Nanobody design against a DUF5615 family PIN-like protein

A surface that mixes charged and hydrophobic side chains poses a chemical problem: a binder has to cover the hydrophobic ones without leaving the neighboring charges stripped of water and unpaired. The site on this DUF5615 family PIN-like protein, from the Bacteroidota/Chlorobiota group, is such a surface, with leucines and phenylalanines among aspartates, lysines and arginines. Every structure and binding outcome here comes from computation rather than experiment.

Target sequence: MIDFVADESVDFNLISTLRDKNYNVISILEDFSGVSDSKVLGIAAQHNAILLTEDKDFGKLVIRLKFKHSGILLIRLEGMKSYDKTNLFLKTINQHKENMRQNFSVLTSRNLRIRQLNP

Starting nanobody: QVQLQESGGGLVQAGGSLRVSCAASGRTSGLDFYAWFRQAPGKEREFLAAMVSSGRTAYGDSVRGRFTISRDYAKNSVDLQLDGLRPEDTAVYYCAAIEDVDIDDDFSDFQYWGQGTQVTVSS

Numbering is sequential along each chain and follows no antibody scheme. Each round modifies the baseline, the best design so far, beginning with the starting nanobody.

Round 1 makes D106E and F110R in CDR3, and predicted affinity is far lower. In the baseline, binder D106 only grazes target R115, and binder F110 grazes target R64 and L65. The variant cannot be placed reliably on the target. Repulsion between the new arginine and target R64 is plausible, but the effects of the substitutions cannot be separated, and neither is kept.

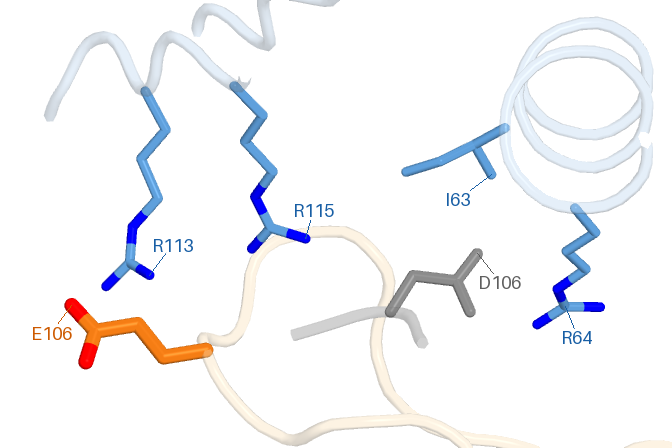
D106E laid onto the earlier pose, with the old side chain gray, the new one orange, and target I63, R64, R113 and R115 blue. The close-ups each come from a single predicted structure, whose polar contacts are dashed; the text follows the consensus of the predictions, so the two can differ.

Round 2 combines F33R in CDR1 with F107Y in CDR3, and it underperforms badly in silico. Binder F33 lies against target K60, L61, R64 and L65 on a helix, while binder F107 just reaches target R64. No dependable binding mode emerges, possibly because arginine brings positive charge to an already basic patch. Both are dropped.

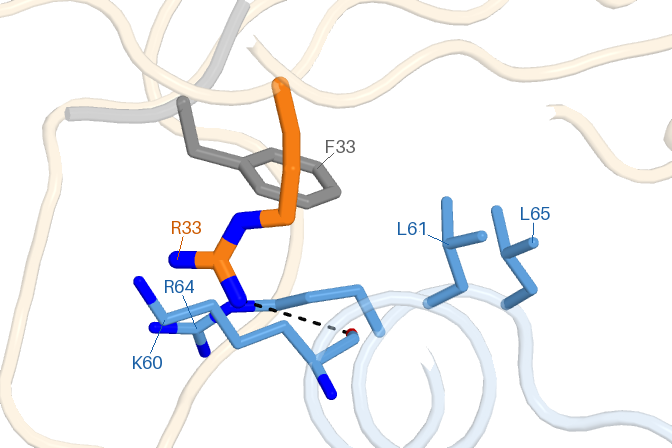
F33R with target K60, L61, R64 and L65.

With A58M in CDR2 and S108D in CDR3, round 3 has reduced predicted binding. Methionine extends the alanine's contact with target L61 to D37 and F67, and aspartate turns a marginal position into a salt bridge with target R115. However, binder D104 loses its backbone hydrogen bond to target R115, and binder R56 shifts its packing from target D57 to L61. The added contacts may come at the cost of the surrounding fit. The baseline stands.

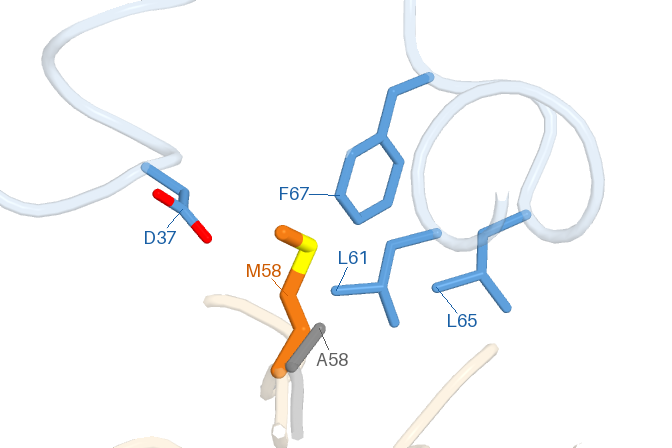
A58M with target D37, L61, L65 and F67.

Round 4, S54D in CDR2 with I103T in CDR3, is expected to reduce affinity sharply. Binder S54 hydrogen-bonds to target D57, and binder I103 nestles among target G59, K60, L74, R76 and F104. The variant has no reliable pose and is discarded. Either change could be responsible, since one sets an acid beside an acid and the other puts a hydroxyl in a partly hydrophobic pocket.

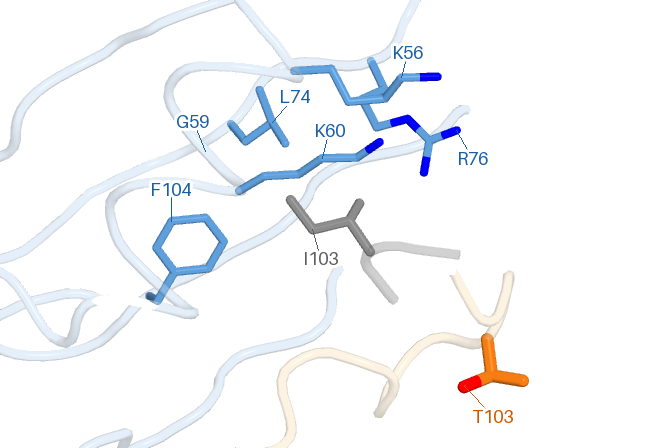
I103T laid onto the earlier pose, with target K56, G59, K60, L74, R76 and F104.

Round 5 pairs A58I with I103D, and predicted affinity is lower. Binder I58 reaches target D37, L61 and F67, as methionine does. Binder D103 keeps none of the isoleucine's contacts, probably because burying a carboxylate is costly. Its neighbors suffer too, with D102 losing its salt bridge to target R76 and D104 its backbone hydrogen bond to target R115. Neither substitution is retained.

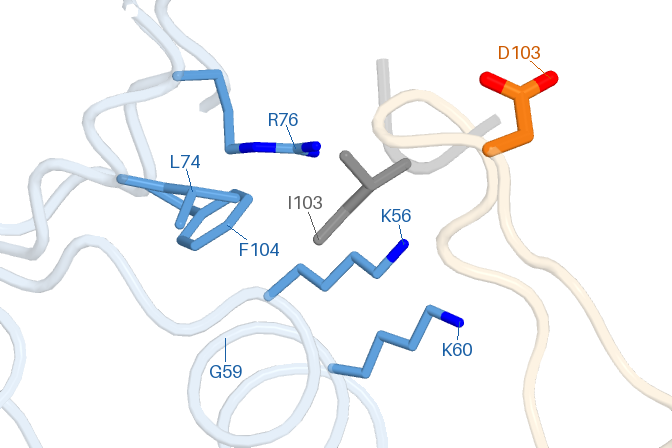
I103D with target K56, G59, K60, L74, R76 and F104.

In round 6, R56W in CDR2 and D105S in CDR3 leave predicted binding greatly reduced. Binder R56 forms salt bridges with target D37 and D55 and rests against D57 and F58, whereas binder D105 only brushes target R113 and R115. The variant yields no trustworthy pose and is set aside. Removing the positive charge from that acidic cluster is the likelier cause, though it is not tested alone.

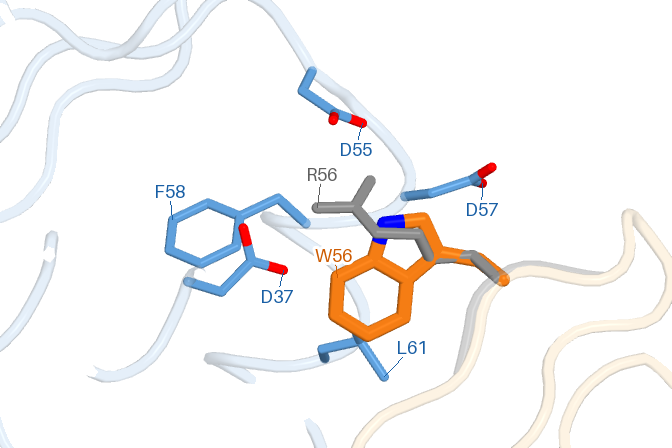
R56W laid onto the earlier pose, with target D37, D55, D57, F58 and L61.

Round 7 introduces F33I and I103V, and it outperforms the baseline in silico. Binder I33 keeps target K60, L61 and R64 but releases L65. Binder V103 keeps target K60, L74 and R76 and adds I63, giving up G59, F104 and a backbone hydrogen bond to R115. Elsewhere, binder D61 gains a hydrogen bond to target S38, and binder V101 and F107 settle against target R64 and I63, respectively. Smaller side chains that remain hydrophobic may let the loops seat better. Both substitutions enter the baseline.

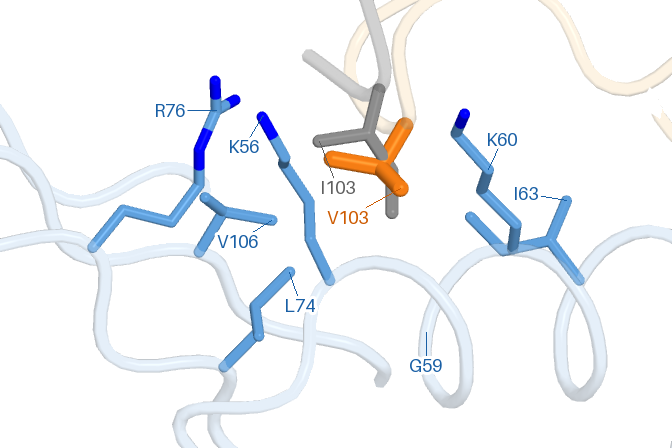
I103V with nearby target residues, including K60, I63, L74 and R76.

Round 8 tests D102E alone, and predicted binding is essentially unchanged. Glutamate preserves the salt bridge to target R76 and adds a backbone hydrogen bond to target R64, but binder V103 and D104 lose their contacts with target R76. Gains and losses appear to cancel, and D102 stays.

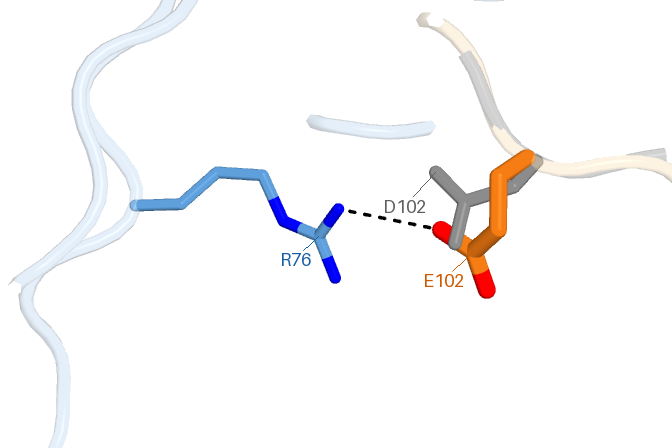
D102E with target R76.

D104Y, in round 9, performs about as well as the baseline in silico. The aspartate has a salt bridge to target R76, packing against R113 and a backbone hydrogen bond to R115. Tyrosine trades these for contact with target V106, and binder D102 also loses its bridge to target R76. Nonpolar contact may compensate for the lost charge pairing, but the substitution is not adopted.

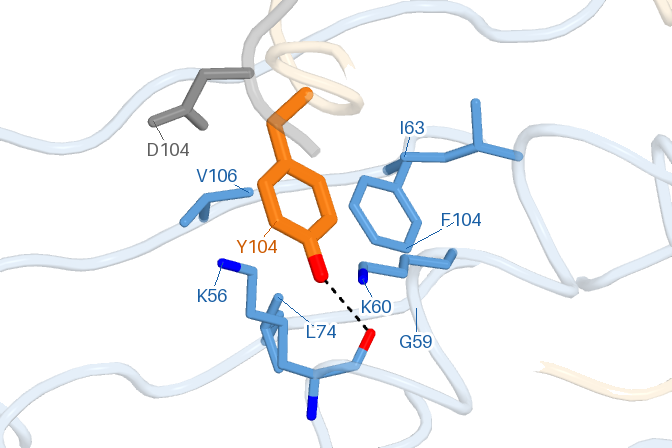
D104Y with nearby target residues, including I63, L74, F104 and V106.

Round 10 makes S108T, with little change in predicted affinity. Serine and threonine both merely skim target R64, so the extra methyl group seems to have little to do. A new salt bridge from binder D106 to target R115 brings no evident benefit, and S108 remains.

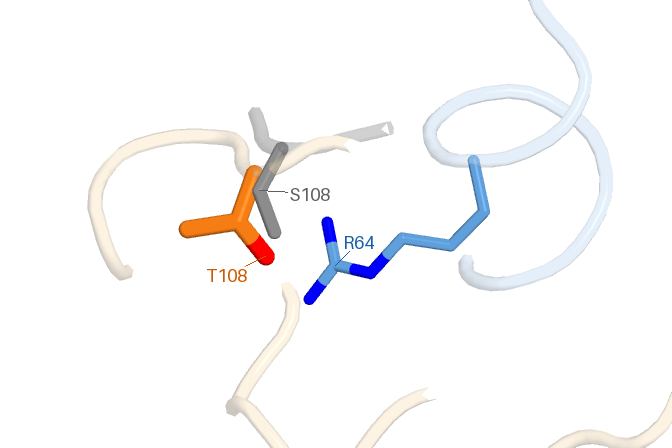
S108T with target R64.

The CDR3 substitutions of round 11, D104K and D109L, are expected to reduce affinity. The aspartates pair with target R76 and K66, respectively, and neither replacement holds a lasting contact. Binder V103 also slips away from target L74 and R76. Since tyrosine is tolerated at position 104, repulsion of the lysine is a more plausible contributor than loss of that acid alone. Both substitutions are left behind.

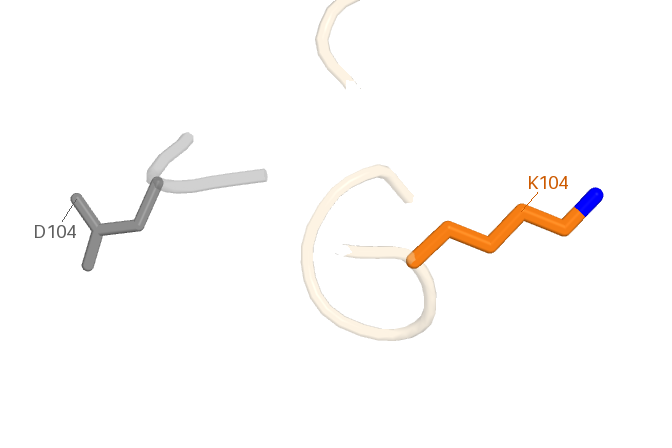
D104K with the old binder laid onto the new pose and no target residue close enough to draw.

Round 12 makes F110L alone, and predicted affinity is higher. In this baseline, binder F110 presses against target R64 and L65, while leucine makes no persistent target contact. The contacts do not explain the gain, although the ring may crowd the helix or constrain CDR3. L110 is carried forward.

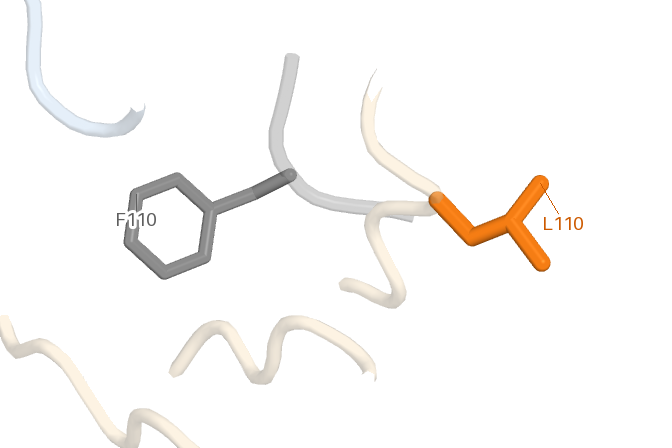
F110L with the old binder laid onto the new pose and no target residue near enough to show.

Round 13 combines D104E with S108G, and predicted binding is about the same. Glutamate keeps the salt bridge to target R76 and a backbone hydrogen bond to R113, and exchanges the one to R115 for packing against V106. Glycine only grazes target R64, where serine has no stable contact. These look like roughly equivalent arrangements, and the baseline is retained.

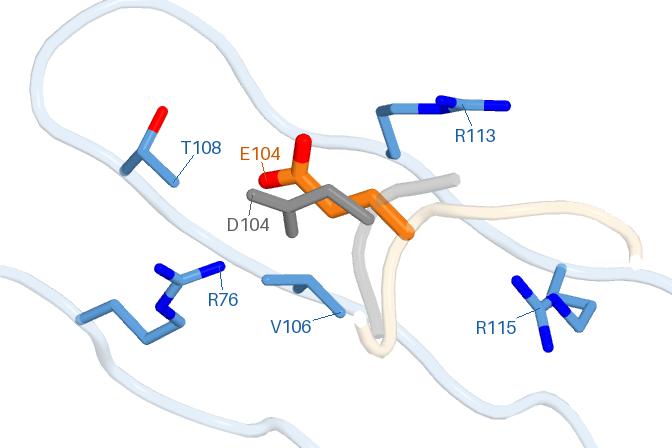
D104E with target R76, V106, T108, R113 and R115.

Round 14 brings V101F and D109G into CDR3, and predicted binding is improved. Binder V101 touches only target R64, whereas phenylalanine spreads across K60, I63 and R64, a suitable bed for a ring because lysine and arginine have long nonpolar stems. Binder D109 has no steady contact in this baseline, but glycine makes a backbone hydrogen bond to target R64, perhaps helped by its flexibility. Binder F107 gains one to the same arginine, while binder D102 loses its bridge to target R76. The pair shares the credit and joins the baseline.

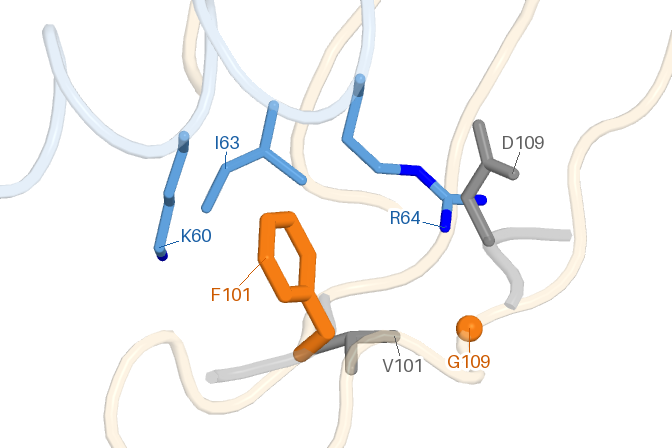
V101F and D109G with target K60, I63 and R64.

Round 15, S54G with D105L, underperforms in silico. Glycine loses the serine's hydrogen bond to target D57, while leucine preserves the backbone hydrogen bond from position 105 to target R115. The missing hydroxyl is a plausible cause, but removing an acid near the target's arginines may also matter. Neither is kept.

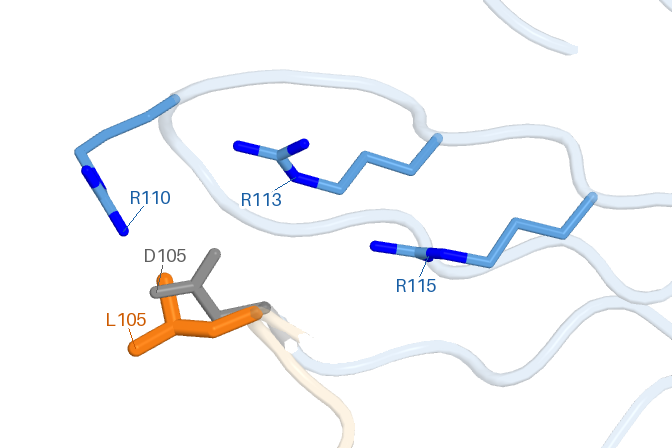
D105L with target R110, R113 and R115.

Round 16 makes the reversion L110F, and predicted affinity is much lower. Leucine scarcely reaches target R64, whereas phenylalanine again lies against R64 and L65, and binder D102 regains its bridge to target R76. As in round 12, the added contact accompanies the poorer outcome, suggesting a cost of the ring that the contacts do not reveal. L110 stays.

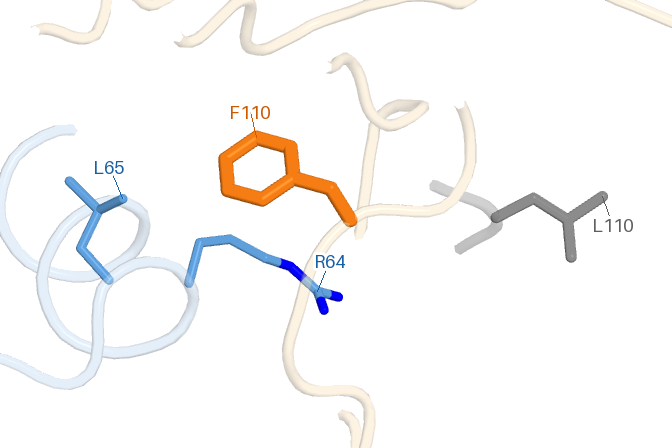
L110F with the old binder laid onto the new pose, beside target R64 and L65.

The best design overall comes from round 14 and carries F33I, V101F, I103V, D109G and F110L. It far outperforms the starting nanobody in silico, although confidence in its modelled interface is only moderate.

Final sequence: QVQLQESGGGLVQAGGSLRVSCAASGRTSGLDIYAWFRQAPGKEREFLAAMVSSGRTAYGDSVRGRFTISRDYAKNSVDLQLDGLRPEDTAVYYCAAIEDFDVDDDFSGLQYWGQGTQVTVSS

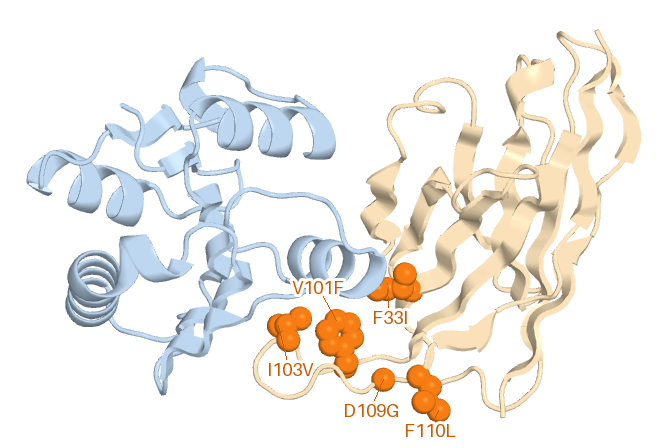
The final complex, with the target pale blue, the binder pale orange and the side chains that differ from the start as orange spheres.

Against this target, the predictions favor hydrophobic coverage of the helix bearing K60, L61, I63, R64 and L65. Binder I33, F101, V103 and F107 supply much of it, with V103 also reaching target L74 and framework F37 and F47 covering target L65. The favored combination has compact aliphatic side chains at binder positions 33 and 103, an aromatic ring at 101 and glycine at 109, though each is supported only as part of a pair. Leucine over phenylalanine at 110 is the best isolated preference.

Around that center, the predictions favor keeping binder R56 against target D37 and D55, and the hydroxyl of binder S54 against target D57. Binder D32 and D100 pair with target K60 and binder D104 with target R76, although position 104 also accepts glutamate or tyrosine. On the evidence of paired substitutions, the predictions argue against positive charge at binder positions 33, 104 and 110, polar side chains at 103 and extra bulk at 58. They favor side chains sized to fit over those that simply add contact.